Side-chain replacements in a minibinder against a Nocardia RidA family protein

The target is a RidA family protein from Nocardia.

Target sequence: MQSSIEVDGVGRLSHLGRSKHWTGRLQLAGVDEPVELSVAGTPDGPTAAQVEAIVALVAHSSTLRRDAEAGLADLLVEAEMPPSSVWKVFDFAEIEVPHETYDPSAIHVLVGLEHVDYPDEFRPAIDVVNGVVVQVLSGT

Starting binder sequence: MVIARKINKIVARFKRPGEPELYVFKNNEGGFVVLIVDEEGNRFYFFMNKEDSEKMEKMDEEEIKEFAAEKADEVVEKYEI

Here is the predicted structure of the unmutated complex.
Amino acid sequence: MQSSIEVDGVGRLSHLGRSKHWTGRLQLAGVDEPVELSVAGTPDGPTAAQVEAIVALVAHSSTLRRDAEAGLADLLVEAEMPPSSVWKVFDFAEIEVPHETYDPSAIHVLVGLEHVDYPDEFRPAIDVVNGVVVQVLSGT
Amino acid sequence: MVIARKINKIVARFKRPGEPELYVFKNNEGGFVVLIVDEEGNRFYFFMNKEDSEKMEKMDEEEIKEFAAEKADEVVEKYEI
């Protein structure tokens, strides 16, 4: 059952096909293109806690690059790549709000990246809780 | 595989024939995170709940791989991934 809802602070979301996720696009500060968003919500939309987590990401998105830079630079070093080129080589790919969390009161928002030269092979994620970068996941 | 310096601890990476590739990470806040990568390259993260994380803390690497694979199968089925 396809449906579309408007969520204050997030925008228009739709529930697509065989996927059990609500999808949309999210504008982050300092990012030219809106980023694809996928939320593992309920049949009626994202939960209130999920919406708050997304809004917090947007509200703090101007510092996202600064706060994630050290972790992403470390990943480049591990791959034997120059660490000083983080934001020249990583683009924002998608944002995922997963449905299962270790602590249901602490909703994670995963900001996925892709390396411009290895977009299928090098896709780390910035883990954000309450608008704060808490870790960088290496992905692949 | 990338080893995160302060926030991620890679505990397992494996692929069973005909199954998605799995990456298991230790979560900074305690517990575990699993990344599923299917044959088409689609990526799905999930966080182990508290009960399962507590079980996994007591497991060796082989046991972790088996347990993570079982939970990943449940996630794939539940969400039709």

All structures and binding outcomes described here are computed predictions, not experimental measurements.

The first variant carries p.Glu29Gln, and the prediction is no appreciable difference from the starting design. Neither side chain makes steady target contact from this binder loop, so removing the charge probably matters little. Binder Tyr79 and Ile81 newly rest against target His21, but the starting design remains the current lead.

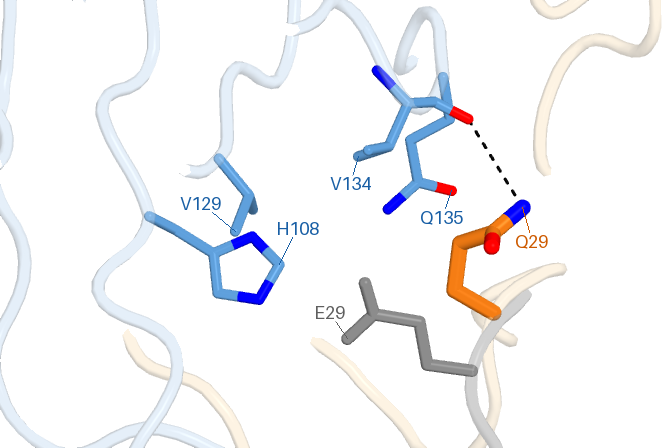
The p.Glu29Gln site near target His108, Val129, Val134 and Gln135, with the old side chain in gray, the new one in orange and target residues in blue. Each close-up shows one of several predicted models, with close polar atoms joined by dashes; the description keeps to bonds found in a majority of the models.

Together, p.Ile3Gln and p.Val75Tyr increase predicted binding. Neither original residue makes steady target contact. Binder Gln3, in a loop, grazes target Val133, while Tyr75, in the second helix, just reaches target Ala40, Pro98 and His99. Such light contacts do not clearly explain the gain or assign it to either replacement. Both enter the current lead.

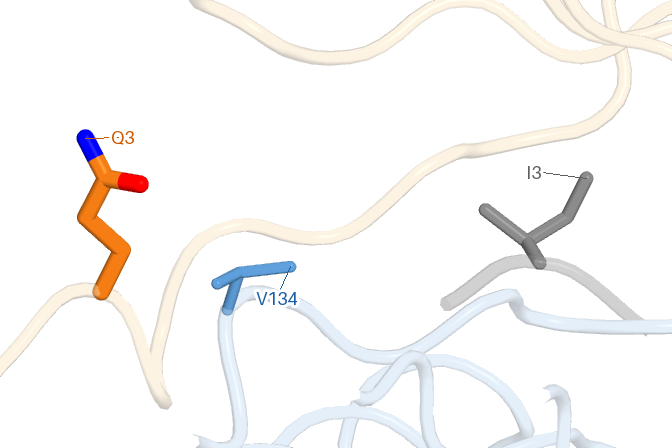
The p.Ile3Gln site near target Val134, with the old binder laid onto the new pose.

In the p.Val33Ile variant, the modelled interaction with the target is preserved. The extra methyl group, in the binder's third strand, turns a marginal touch on target Leu137 into hydrophobic packing. Elsewhere, binder Ile7 gains contact with target Ser138, but contacts with target Gln135, Gly139 and Arg123 are lost. These changes may offset one another, and the replacement is not retained.

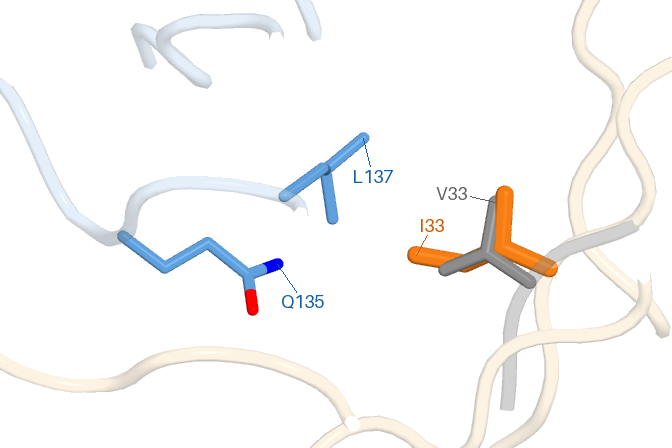
The p.Val33Ile site with target Gln135 and Leu137.

The variant combining p.Met1Phe and p.Tyr45Ser is likely to bind far less avidly than the current lead. No reliable binding arrangement emerges for it. In the lead, binder Met1 only brushes target Arg66 and Asp67, whereas Tyr45, in the fourth strand, lies against target Glu96, Leu110 and Leu137 and forms a backbone hydrogen bond to Glu96. Serine cannot fill the space of an aromatic ring, making it the more plausible cause, although it is not tested alone.

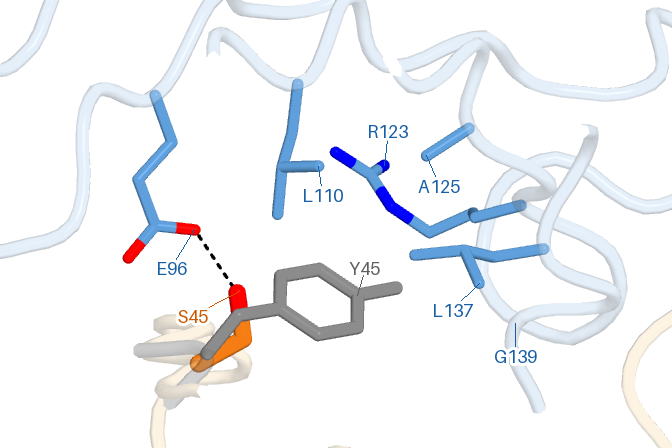
The p.Tyr45Ser site with target Glu96, Leu110, Arg123, Ala125, Leu137 and Gly139.

With p.Asn8Ala, the binder is predicted to hold the target much more tightly. Asn8, in the binder's first strand, pairs through its backbone with target Val136 and Ser138, packs against Leu137 and hydrogen-bonds to Gln135. Alanine gives up the bond to Gln135 but keeps the pairing and packing. Binder Phe25 now meets target Leu137, Phe44 meets target Lys20, and Tyr79 bonds to the backbone of target Glu100, while contacts with target Gly139 and Arg123 lapse. A small nonpolar side chain may let the paired strands settle better than the polar amide does. This variant becomes the current lead.

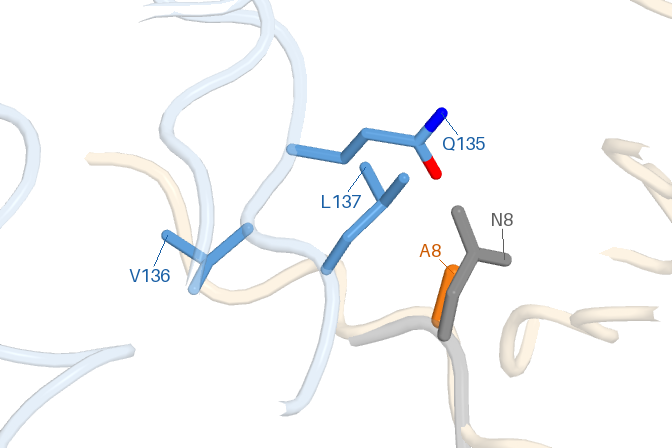
The p.Asn8Ala site with target Gln135, Val136 and Leu137.

The modelled complex suggests that p.Phe25Trp with p.Tyr75Phe greatly loosens binding relative to the current lead. In the binder's second strand, Trp25 keeps the contact with target Leu137 and bonds to the backbone of Ser138, but loses Thr140. Binder Phe75 still lies against target His99, yet lacks the hydroxyl through which Tyr75 hydrogen-bonds to it in the lead. Either the bulkier indole or the missing bond could be responsible, and the pair is discarded.

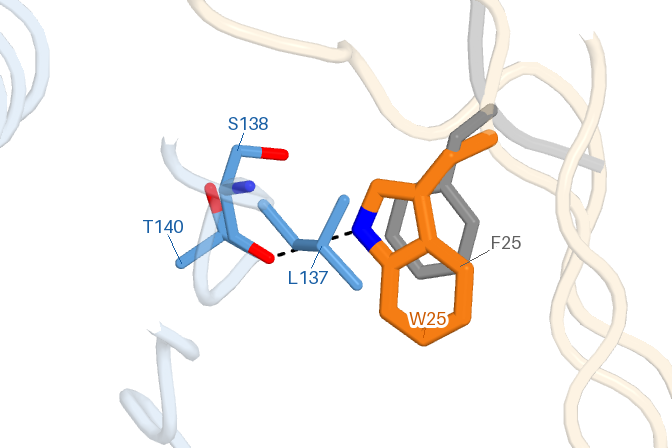
The p.Phe25Trp site with target Leu137, Ser138 and Thr140.

For p.Met1His with p.Lys9Arg, the prediction is stronger binding. Binder His1 loses the faint contact of methionine with target Arg66 and Asp67. In the first strand, Arg9 keeps the salt bridge that lysine makes with target Glu78, though not its packing, and binder Phe25 regains target Gly139. A guanidinium group can engage a carboxylate through two hydrogen bonds, which may help, but the separate contributions are unresolved. Both replacements join the current lead.

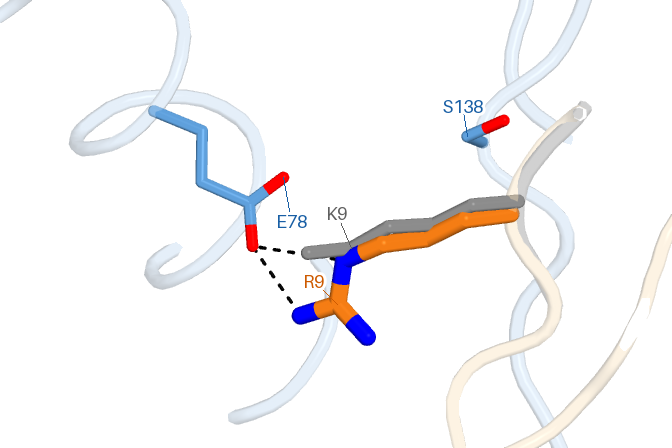
The p.Lys9Arg site with target Glu78 and Ser138.

The combined effect of p.Phe25Tyr and p.Met48Ala is to leave predicted binding essentially as it was. Binder Tyr25 stays against target Leu137 but loses Gly139. In a binder loop, Ala48 grazes target Tyr102, where methionine has no steady contact. The added hydroxyl and the shortened side chain seem tolerated together, but neither is carried forward.

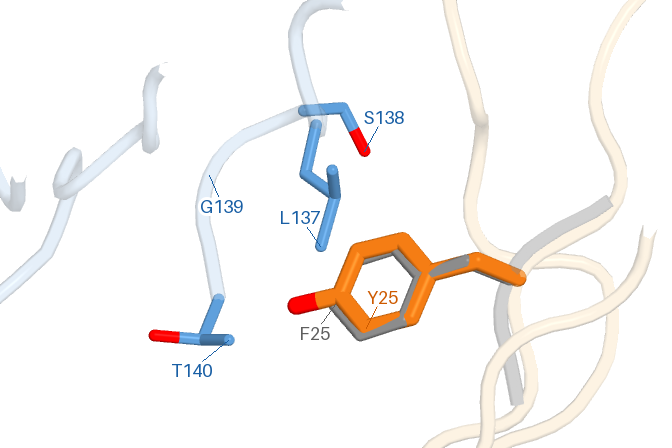
The p.Phe25Tyr site with target Leu137, Ser138, Gly139 and Thr140.

In the variant with p.Arg5Lys and p.Phe47Trp, the computed interaction is weakened. Lys5, in the binder's opening loop, preserves the contact with target Ala70 and the salt bridge to Asp74, against which it also packs. In the fourth strand, Phe47 lies against target His108, Leu110 and Asp127. Tryptophan keeps the first two and trades Asp127 for Pro98 and Thr101. The larger ring may fit less well despite its wider reach, although a cost from lysine cannot be excluded. The current lead stands.

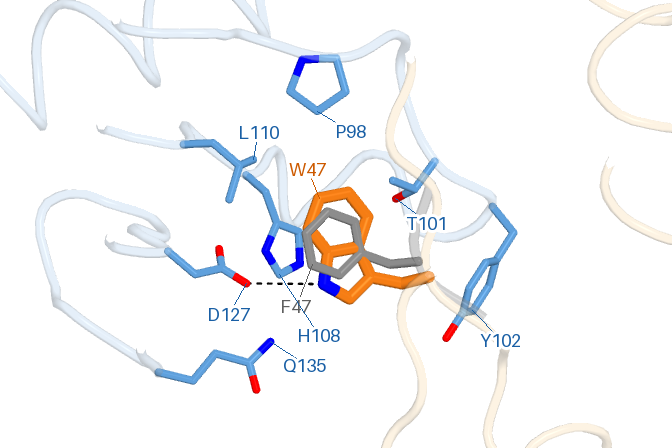
The p.Phe47Trp site with target Pro98, Thr101, Tyr102, His108, Leu110, Asp127 and Gln135.

The variant carrying p.Ile10Leu and p.Phe47Met is expected to bind less avidly than the current lead. Binder Ile10, in the first strand, only skims target Ser138 and Gly139, whereas Leu10 makes a backbone hydrogen bond to Ser138. Binder Met47 retains target His108 and Leu110 but loses Asp127, perhaps because a flexible chain substitutes poorly for a flat ring. Despite new contacts elsewhere with target Leu137 and His99, binder Arg43 loses its salt bridge to target Glu96 and its backbone bond to His21. Neither replacement is kept.

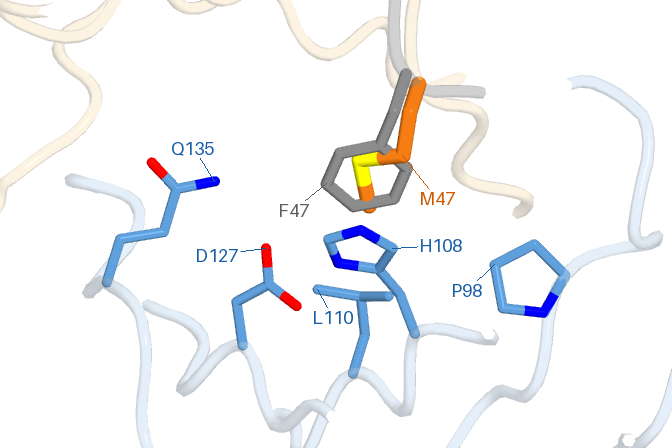
The p.Phe47Met site with target Pro98, His108, Leu110, Asp127 and Gln135.

Once p.Ala8Leu and p.Phe47Trp are introduced, the binder is predicted to hold the target more loosely. Binder Leu8 maintains the strand pairing and adds packing against target Gln135, while Trp47 again exchanges target Asp127 for Pro98 and Thr101. Among other shifts, binder Tyr45 loses its packing with target Glu96, and Tyr79 its bond to target Glu100. The two declines involving Trp47 cast suspicion on that residue without isolating it, and the current lead is unchanged.

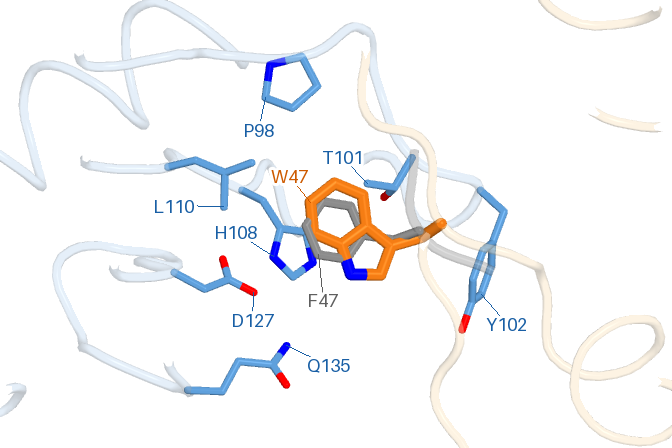
The p.Phe47Trp site, in the variant with p.Ala8Leu, with target Pro98, Thr101, Tyr102, His108, Leu110, Asp127 and Gln135.

Modelling suggests that p.Asn42Pro with p.Phe47Met loosens binding substantially. The binder shifts on the target, and Met47 has no steady contact at all. The light touch of binder position 42 moves from target His21 to Lys20. Binder Arg43 and Phe44 lose their hold on this target loop, while new contacts form with target His99, Gly139 and Thr140. Proline lacks a backbone amide hydrogen and may distort the fourth strand, which could explain why this pair fares worse than the earlier one containing Met47. It too is set aside.

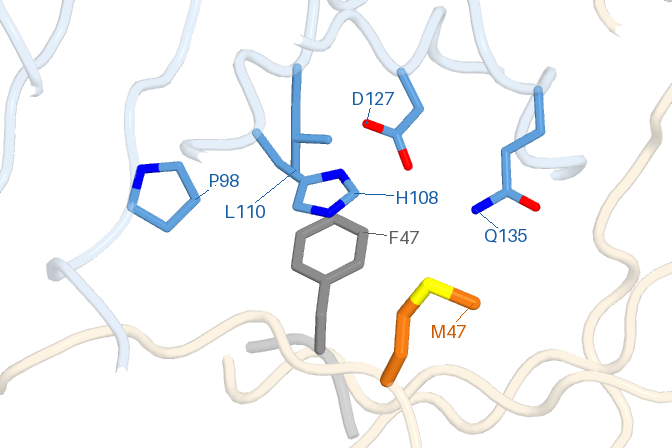
The p.Phe47Met site, in the variant with p.Asn42Pro, with target Pro98, His108, Leu110, Asp127 and Gln135.

For p.Ala8Ile with p.Arg43Glu, the prediction is much weaker binding. The complex cannot be placed with confidence, so any explanation rests on the current lead, which stays. There, binder Arg43 forms a salt bridge with target Glu96, although it also lies near the like-charged Arg123. Glutamate would turn the attraction to Glu96 into repulsion, and a branched isoleucine might crowd the strand pairing at binder position 8.

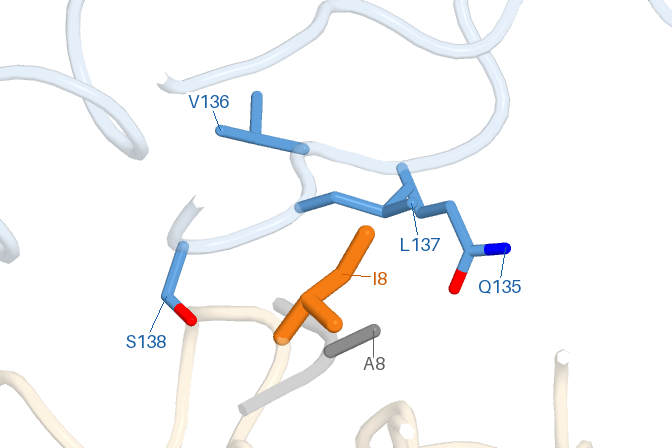
The p.Ala8Ile site with target Gln135, Val136, Leu137 and Ser138, with the variant laid onto the earlier design's pose.

Together, p.Lys6Tyr and p.Phe47His sharply reduce predicted binding. Tyr6, in the binder's opening loop, reproduces both the packing of lysine against target Gln135 and its backbone pairing with Val136. Binder His47 hydrogen-bonds to target His108 and Asp127 but no longer touches Leu110, and binder Phe44 and Tyr45 lose target His99 and Pro98, respectively. The new polar bonds may be poor compensation for lost hydrophobic contact, though tyrosine could also contribute. The pair is not adopted.

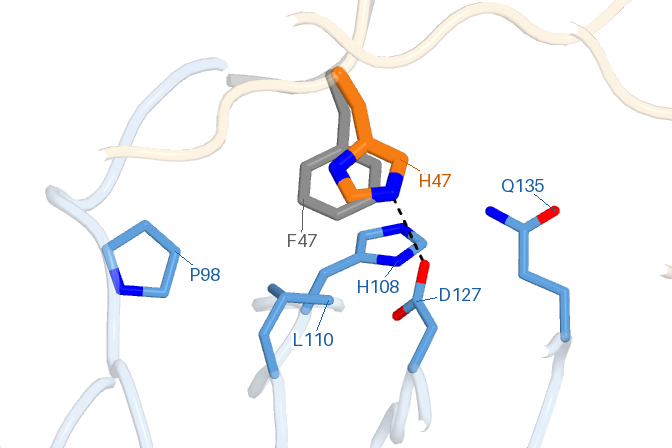
The p.Phe47His site with target Pro98, His108, Leu110, Asp127 and Gln135.

In the variant with p.Ala8Gly and p.Phe47Leu, the modelled interaction is greatly weakened. The binder takes up a different orientation, in which Gly8 no longer pairs with target Val136 and Ser138 and merely brushes Gly139 and Thr140. Binder Leu47 retains only target His108. Glycine removes the methyl group and makes the strand more flexible, while leucine offers no flat face, so two anchors may be weakened at once. The current lead is retained.

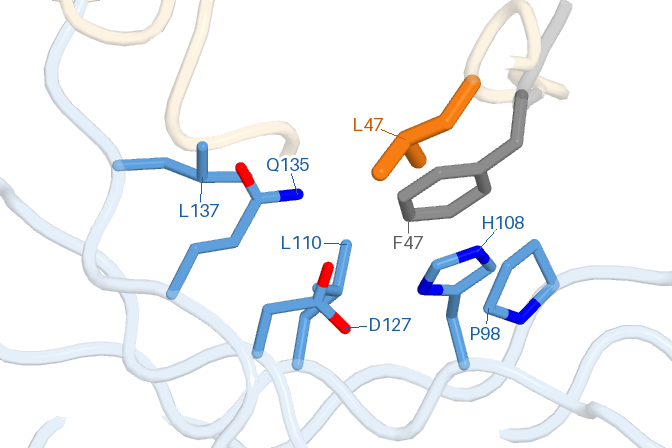
The p.Phe47Leu site with target Pro98, His108, Leu110, Asp127, Gln135 and Leu137.

The p.Asn49Pro variant is likely to bind about as well as the current lead. Both side chains rest against target Tyr102, and this binder loop appears to accommodate proline. Binder Ile7 gains target Leu75 while Phe25 loses target Gly139. The replacement is not carried forward.

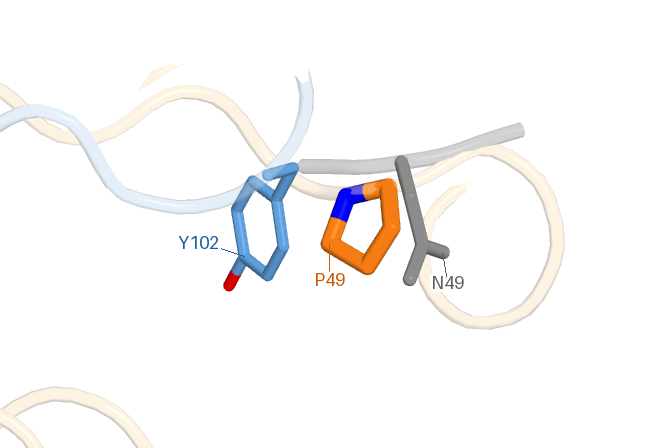
The p.Asn49Pro site with target Tyr102.

The best design overall therefore carries p.Met1His, p.Ile3Gln, p.Asn8Ala, p.Lys9Arg and p.Val75Tyr. It is predicted to bind far better than the starting design, through a confidently modelled interface.

Final binder sequence: HVQARKIARIVARFKRPGEPELYVFKNNEGGFVVLIVDEEGNRFYFFMNKEDSEKMEKMDEEEIKEFAAEKADEYVEKYEI

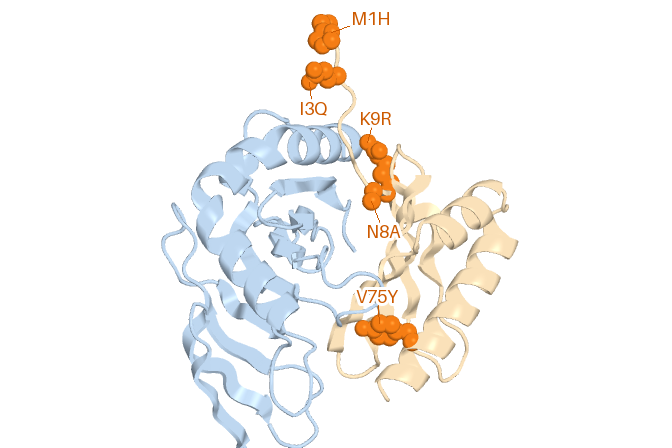
The whole final complex, with the target in pale blue, the binder in pale orange and side chains that differ from the start as orange spheres.

Against this target, the predictions favor a binder that pairs its backbone with target Val136 and Ser138 through positions 6 and 8, with a small alanine at position 8 beside target Leu137. They favor aromatic side chains over the neighboring surface: binder Phe25 or Tyr25 on target Leu137, Tyr45 on Pro98, Leu110 and Leu137, and Phe47 on His108, Leu110 and Asp127. The preferred design also places positive side chains opposite target acids, with binder Arg5 at Asp74, Arg9 at Glu78 and Arg43 at Glu96. Binder Phe44, Tyr75 and Tyr79 gather around target His99, with Tyr75 hydrogen-bonding to it.

The predictions disfavor every variant that replaces binder Phe47 or Ala8, as well as those with serine at position 45, glutamate at 43, proline at 42, or tryptophan at 25 together with loss of the Tyr75 hydroxyl. These cautions all come from paired replacements, so individual effects remain inferred. Binder positions 29, 33, 48 and 49 appear to tolerate the replacements tried, without predicted benefit.